# Nanobody mutations against a ubiquitin-like domain-containing protein

The target is a ubiquitin-like domain-containing protein from Liliopsida, or possibly one domain of it.

Target sequence: MVMVHVKTAAAESSEEQQFLYECRSALSIDEMTDAILGTHALQSHIQSLALLIRQRLLADPSLAESYPDVALALKRSVSEAETYVSKEQVAHKKFLSPHALRAHIKSLEKEVKVVQSKGFLDFDLPQLLSDCELHHGMQLWWAGKELVRGKKLCDYVGDNEKTKIVIILKPSR

Starting nanobody, numbered sequentially rather than by an antibody scheme: QLQLVESGGGLVQAGGSMRLSCAASRNVVFLPMGWHRQAPGKQRELVAKIWYGETDYADSVKGRFTISRDNTKNTVYLQMNSLKVEDTAVYYCAAYDRLSDETYWGQGTQVTVSS

Structure prediction before any mutation:
């Protein structure tokens, strides 16, 4: 299995998103692109949701004062999701699971609905999340070359399954 | 306000195929999306749902219909194959907000399957 380290093109200074992916060298770029961009979107969703929850619900102590169990459960769910998608998973050679990523999002949403039921959601979280733009039309780049649909990974990197590569995600403009 | 606009409906013979499209007015990557249909005199029913590649289908359409989405165009598709007269309905695009339990609806597109 070719080991793929996926990174976003860094903005100026912030933490870049990254994760590990593995596949056969004969995999089509179409399938690889869909899998990588799908994982990237799920990771971005968790990171955006976690950030908004911390900024809008957890920074103010009033929730914890009124409903300590609700605040604890929310904080725990956020921390678990953040840990799962952190760059530490790359350091420990862990692969992100789309199923697990979706489960973390559902858990966060469940805990936010509990907060809402207690009257502590006084802002439009769905609108704020919608305003966190994902780049559409992301391109996969390896060694300065765009990986294009209709080709296979081995057309770029050869057929050595022990190869380790870095792929950069770039917005297409 | 999120707006959903369906297209691609019309008249088709039984056994035929048709593809519906739903264009969203803004970024919907984070939202579950789906298709519902309403036949005359019947309640609106779920046809298909999609969220980050996870799909779900009504039993009556499994193996015949395929939902897909193109996030670069903010568009969701419903490919309908092996159409039956009982598939005749107005088809509505939907986006679901799990946090508010609200559903955003398109205006609908008519699909008519003739024998």
């Amino acid at each position: 299995m070719v080991m793929v380290h996926v990174k976003t093109a860094a903005a100026e200074s912030s933490e870049e998103q990254q994760f590990l992916y593995e596949c056969r060298s004969a995999l089509s770029i179409d399938e690889m692109t869909d899998a990588i961009l799908g994982t990237h979107a799920l990771q971005s969703h968790i990171q955006s949701l976690a950030l908004l929850i911390r900024q809008r619900l957890l920074a103010d102590p009033s929730l914890a004062e009124s409903y300590p169990d609700v605040a604890l459960a929310l904080k725990r769910s956020v921390s678990e999701a953040e840990t799962y998608v952190s760059k530490e998973q790359v350091a420990h050679k862990k692969f992100l699971s789309p199923h697990a990523l979706r489960a973390h999002i559902k858990s966060l949403e469940k805990e936010v609905k509990v907060v809402q039921s207690k009257g502590f959601l006084d802002f439009d979280l769905p609108q704020l999340l919608s305003d966190c733009e994902l780049h559409h039309g992301m391109q996969l780049w390896w060694a300065g070359k765009e990986l294009v649909r209709g080709k296979k990974l081995c057309d770029y990197v050869g057929d050595n399954e022990k190869t380790k590569i870095v792929i950069i995600l770039k917005p297409s403009r | 306000q999120l707006q959903l606009v369906e297209s691609g409906g019309g008249l088709v013979q039984a056994g035929g195929s048709m593809r519906l499209s739903c264009a969203a007015s803004r970024n919907v990557v984070f939202l579950p999306m789906g298709w519902h249909r309403q036949a005359p005199g019947k309640q609106r029913e779920l046809v298909a749902k999609i969220w980050y590649g996870e799909t779900d289908y009504a039993d009556s359409v499994k193996g015949r219909f395929t939902i897909s989405r193109d996030n670069t165009k903010n568009t969701v598709y419903l490919q309908m194959n092996s159409l039956k007269v009982e598939d005749t309905a107005v088809y509505y695009c939907a986006a679901y907000d799990r946090l508010s339990d609200e559903t955003y609806w398109g205006q609908g597109t008519q699909v008519t399957v003739s024998s």

All structures and changes in binding described here are computed, and none has been checked by measurement.

## Y52I

With Y52I in CDR2, the design is a far poorer predicted binder than the starting nanobody. Tyr52 lies against target Ala41, Leu42 and His45 and hydrogen-bonds to His45, while its backbone bonds to target Arg102. The isoleucine variant cannot be placed reliably on the target. A short, branched side chain probably cannot replace the ring's broad surface and polar tip.

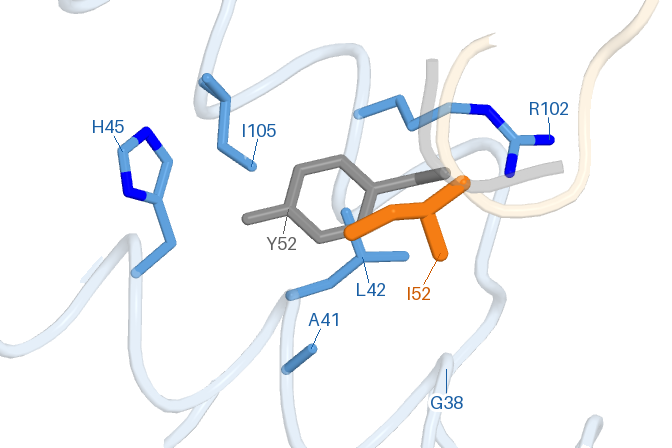
Y52I near target Ala41, Leu42, His45 and Arg102, with the old side chain gray, the new one orange and target residues blue. The close-ups each come from a single predicted structure, whose polar contacts are dashed; some don't hold up in repeat predictions, and the text doesn't count them.

## E54Q

Computed binding goes down with E54Q in CDR2. Glu54 forms salt bridges with target Arg102 and Lys106, whereas glutamine only rests against Arg102. Some contacts shift elsewhere, but the side chains are so alike in shape that the missing negative charge is the likely cause.

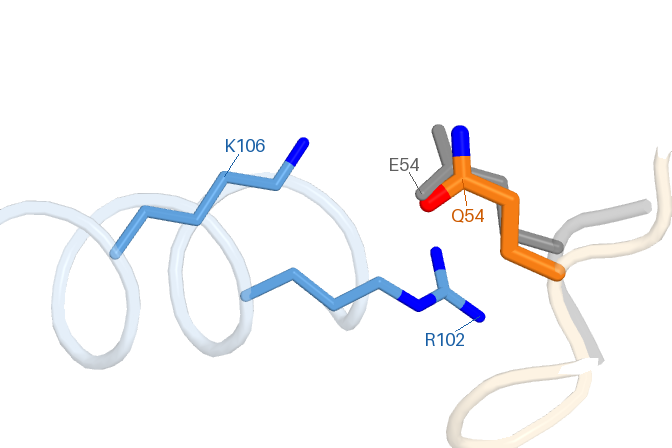
E54Q beside target Arg102 and Lys106.

## D97N

D97N in CDR3 is predicted to stabilize the complex, and this design becomes the running best. Aspartate and asparagine both sit against target Pro126, so the contacts do not explain the gain. A neutral amide may be less costly than a carboxylate to shield from water.

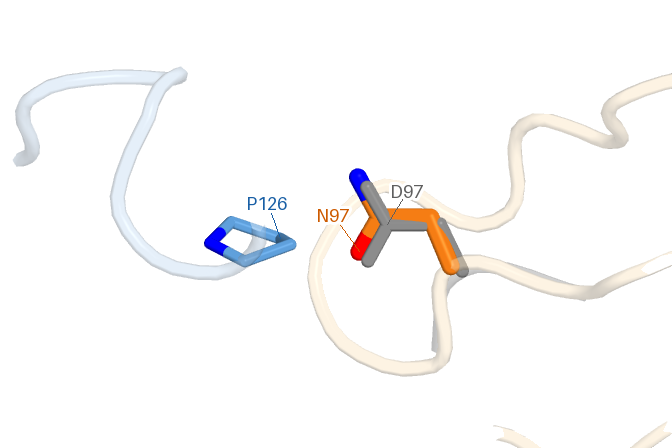
D97N beside target Pro126.

## F30R

Adding F30R in CDR1 gives a better predicted binder, making F30R+D97N the running best. Phe30 touches target His45 and Leu129. Arginine still meets His45, and it adds hydrogen bonds to target Ser44, Ser48 and the Leu129 backbone, plus a salt bridge to target Glu133. Its long chain and polar tip appear to use partners that a phenyl ring cannot. The gain comes although binder Arg26 loses its hydrogen bond to target Gln127.

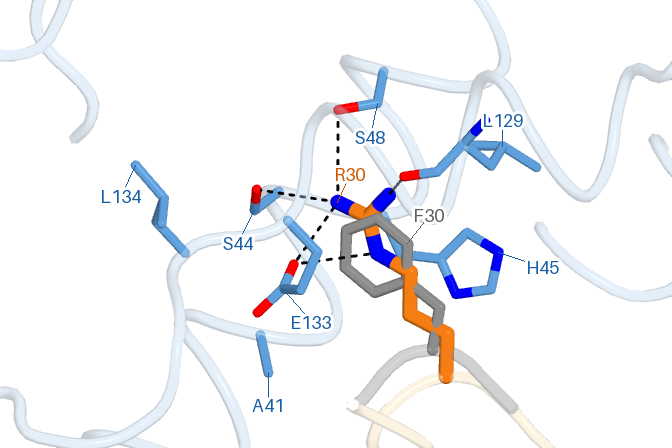
F30R among target Ser44, His45, Ser48, Leu129 and Glu133.

## L99K

The design with L99K in CDR3 ranks far worse than the running best. Leu99 nestles among target Glu109, Val112, Leu125 and Pro126, and with lysine no dependable binding arrangement emerges. Despite the nearby glutamate, this patch is largely nonpolar and probably accommodates a charged tip poorly.

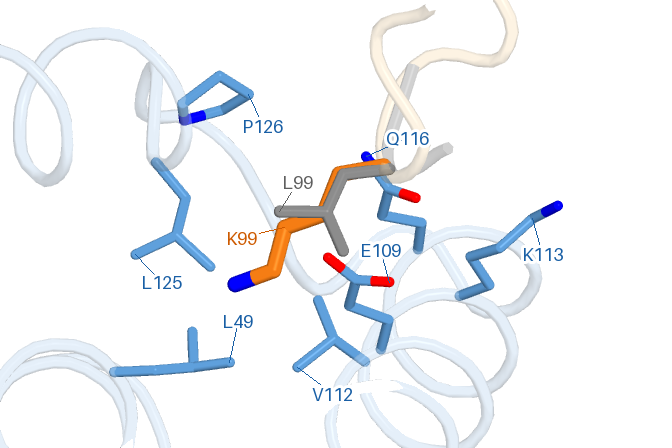
L99K overlaid on the earlier design's pose, with target Glu109, Val112, Leu125 and Pro126.

## E102P

E102P in CDR3 is expected to make a weaker binder. Neither side chain makes lasting contact with the target. However, neighbouring binder Asp101 loses its salt bridge to target Lys113, which now touches binder Leu99. Proline restricts the backbone, so it may act indirectly by reshaping the loop.

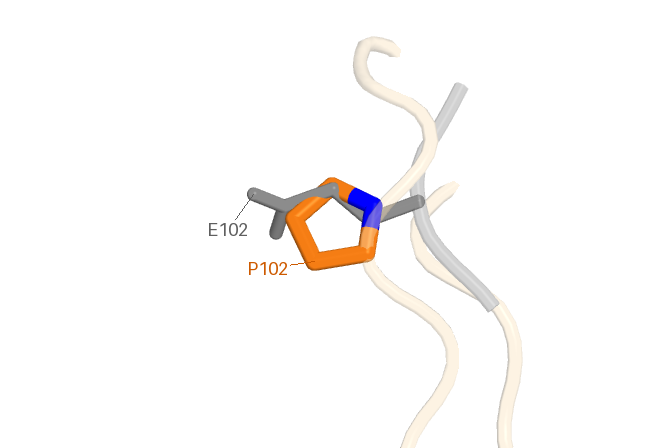
E102P, with no target residue close enough to be drawn.

## E54I

Computed binding drops sharply with E54I. In the running best, Glu54 lies along target Arg102 and pairs with target Lys106. Isoleucine only grazes Arg102, the nanobody shifts, and CDR3 loses contacts with target Leu125 and Pro126. Together with E54Q, this suggests that the basic patch prefers an acid and suits a nonpolar group even less than a neutral amide.

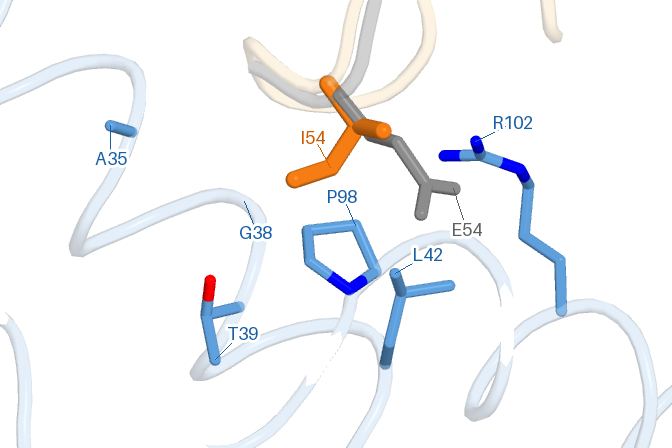
E54I with the old binder overlaid on the new pose, near target Thr39, Leu42, Pro98 and Arg102.

## R30Y

R30Y is predicted to destabilize the complex. Tyrosine rests on target His45 and Leu129, much as the original phenylalanine does, and gives up arginine's hydrogen bonds and its salt bridge to target Glu133. Binder Arg26 regains its bond to target Gln127, but a hydroxyl on a rigid ring seems no substitute for the flexible arginine.

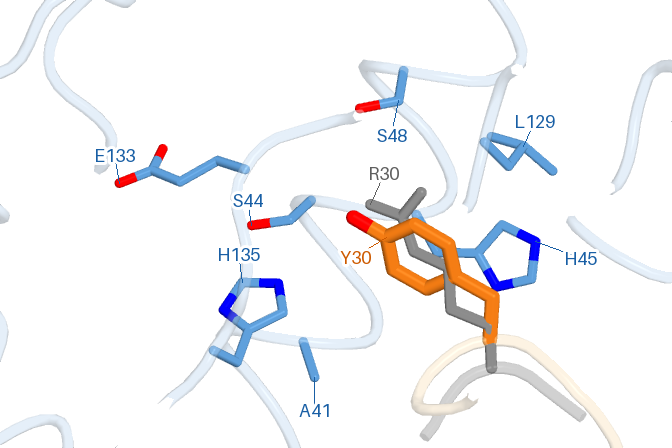
R30Y among target Ser44, His45, Ser48, Leu129 and Glu133.

## P32D

With P32D in CDR1, computed binding goes up, and F30R+P32D+D97N becomes the running best. Neither proline nor aspartate consistently touches the target. Elsewhere, binder Arg26 gains a salt bridge to target Asp131, and binder Arg30 settles against target Leu129. Binder Asn97 trades its packing against target Pro126 for a hydrogen bond to that residue's backbone, while binder Leu99 loses touch with target Leu125. The benefit is probably indirect, perhaps through a change in how the loops sit.

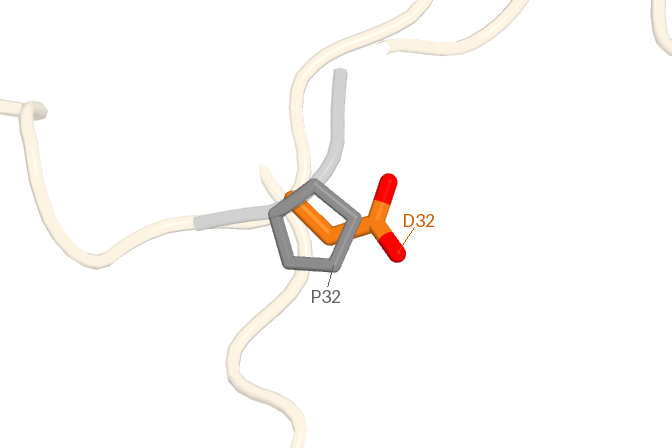
P32D, with no target residue near enough to appear.

## R98W

R98W in CDR3 yields a much poorer predicted binder. Arg98 lies against target Glu109 and forms a salt bridge with it, while its backbone hydrogen-bonds to target Lys113. The tryptophan variant finds no convincing placement. Loss of the charge and the bulk of the indole could both contribute.

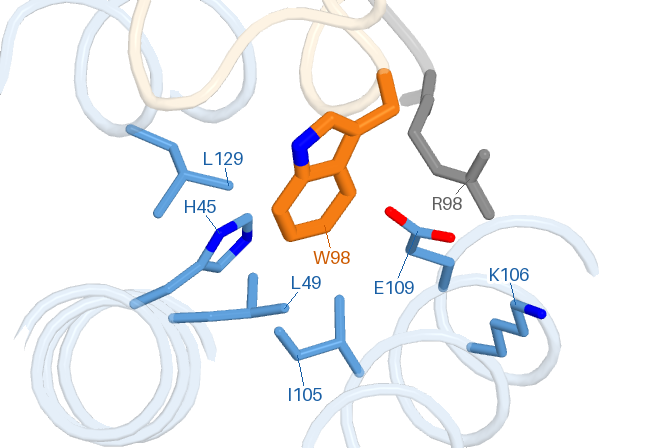
R98W overlaid on the earlier design's pose, near target Ile105, Lys106 and Glu109.

## N97L

The N97L design ranks worse than the running best. Asn97 hydrogen-bonds to the backbone of target Pro126, whereas leucine makes no persistent contact. Set beside D97N, this suggests that being uncharged is not enough, and that the position favors a neutral side chain able to donate a hydrogen bond.

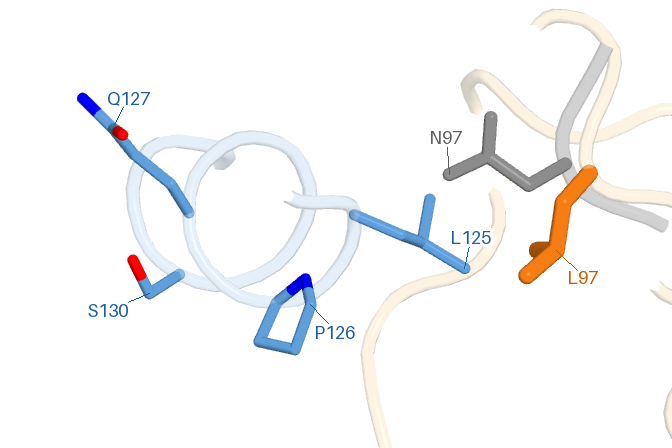
N97L near target Leu125, Pro126, Gln127 and Ser130.

## L99Y

L99Y lowers computed binding. Tyrosine keeps leucine's contacts with target Glu109, Val112 and Pro126 and also reaches Leu125. Meanwhile, binder Arg30 loses its hydrogen bond to the target Ser44 backbone and its packing against target Leu129. The larger ring may fit locally at the expense of CDR1.

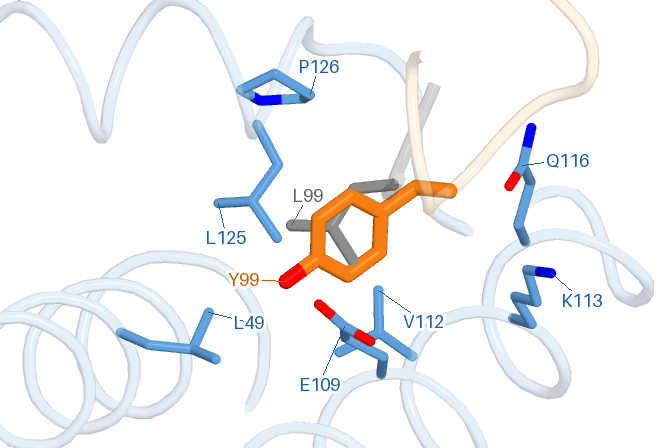
L99Y among target Glu109, Val112, Leu125 and Pro126.

## L99G

L99G is predicted to destabilize the complex greatly. Leucine's packing disappears, and glycine instead makes a backbone hydrogen bond to target Glu133. Binder Arg30 also loses contacts with target Ser44, Ser48 and Leu129. Taken together, lysine, tyrosine and glycine point to a need for a medium-sized nonpolar side chain here.

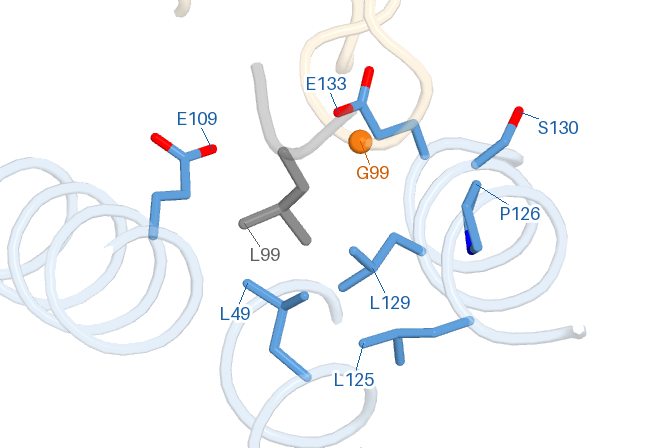
L99G near target Glu109, Leu125, Pro126 and Glu133.

## S100I

The design carrying S100I in CDR3 is expected to be a weaker binder. Serine and isoleucine both touch target Pro126, but with isoleucine, binder Asn97 no longer bonds to the Pro126 backbone. Binder Arg30 also loses its bond to the target Ser44 backbone and its packing against target Leu129. The added bulk may nudge these groups out of position.

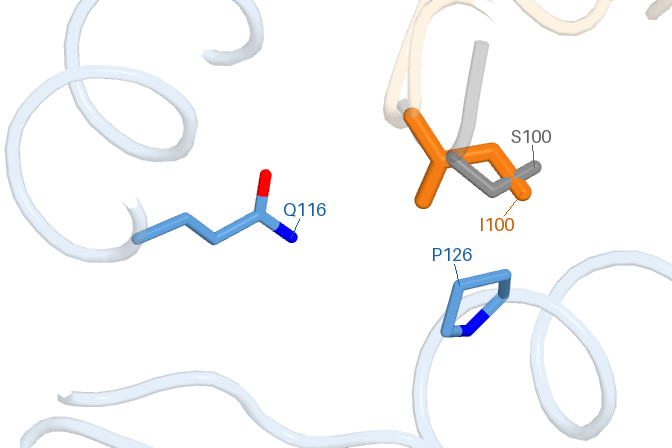
S100I beside target Gln116 and Pro126.

## D101E

Computed binding is essentially unchanged by D101E in CDR3, so the running best keeps Asp101. Either acid forms a salt bridge with target Lys113, and the longer glutamate also lies against it. The charge seems to matter more than the length.

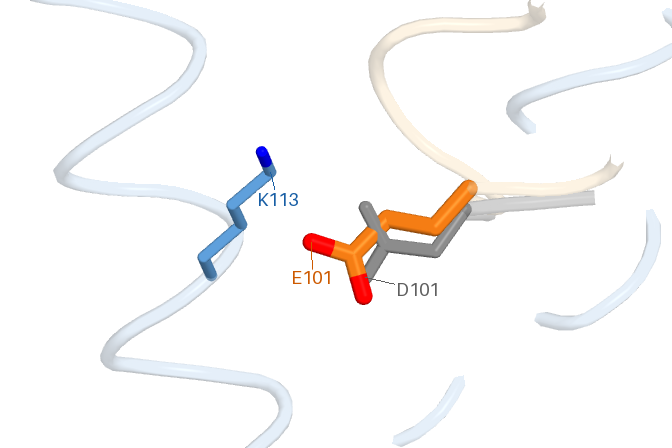
D101E beside target Lys113.

## R98K

R98K makes a poorer predicted binder. Lysine retains arginine's packing and salt bridge with target Glu109 and the backbone bond to target Lys113, so local contacts do not explain the drop. Farther away, binder Arg26 loses its salt bridge to target Asp131, and binder Arg30 loses contacts with target Ser44 and Leu129. Arginine's flat guanidinium group may help orient the nanobody in a way that neither lysine nor tryptophan reproduces.

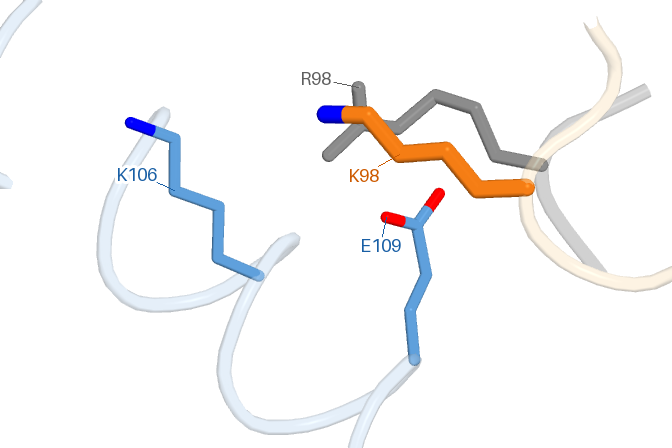
R98K beside target Lys106 and Glu109.

## F30R+P32D+D97N

The best design overall carries F30R+P32D+D97N. It is a far better predicted binder than the starting nanobody, and its interface is modelled with confidence.

Final sequence: QLQLVESGGGLVQAGGSMRLSCAASRNVVRLDMGWHRQAPGKQRELVAKIWYGETDYADSVKGRFTISRDNTKNTVYLQMNSLKVEDTAVYYCAAYNRLSDETYWGQGTQVTVSS

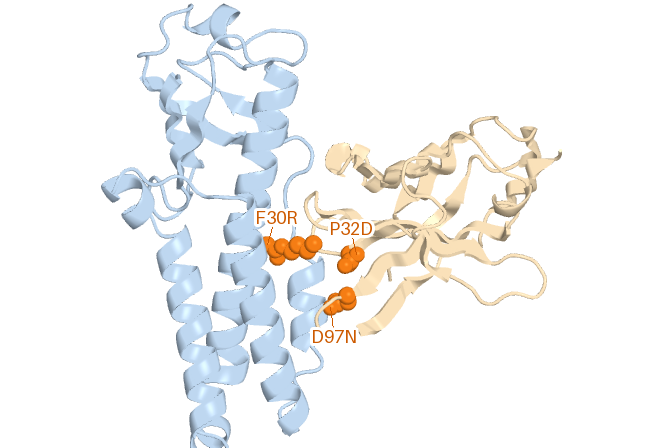
The whole final complex, with the target pale blue, the binder pale orange and the F30R+P32D+D97N side chains as orange spheres.

In CDR1, the predictions favor arginine over an aromatic ring at position 30. In the final model it hydrogen-bonds to target Ser44, Ser48 and the Leu129 backbone, although its earlier salt bridge to target Glu133 is absent. Aspartate is preferred to proline at binder position 32, apparently for indirect reasons. In CDR2, they favor Tyr52 against the target helix around His45, and an acid at binder position 54 facing target Arg102 and Lys106. Binder Trp51 also contacts this region, but no mutation tests it.

In CDR3, the favored residues are a neutral hydrogen-bond donor at 97 for the target Pro126 backbone, arginine at 98 for target Glu109, leucine at 99 for target Val112 and Pro126, a small serine at 100, and either acid at 101 for target Lys113.

The largest predicted losses come from swapping binder Tyr52 or Glu54 for isoleucine, replacing Arg98 with tryptophan, and charging or removing the Leu99 side chain. The predictions also argue against extra bulk at binder positions 99 and 100 and proline at 102, each of which comes with lost contacts elsewhere in the interface.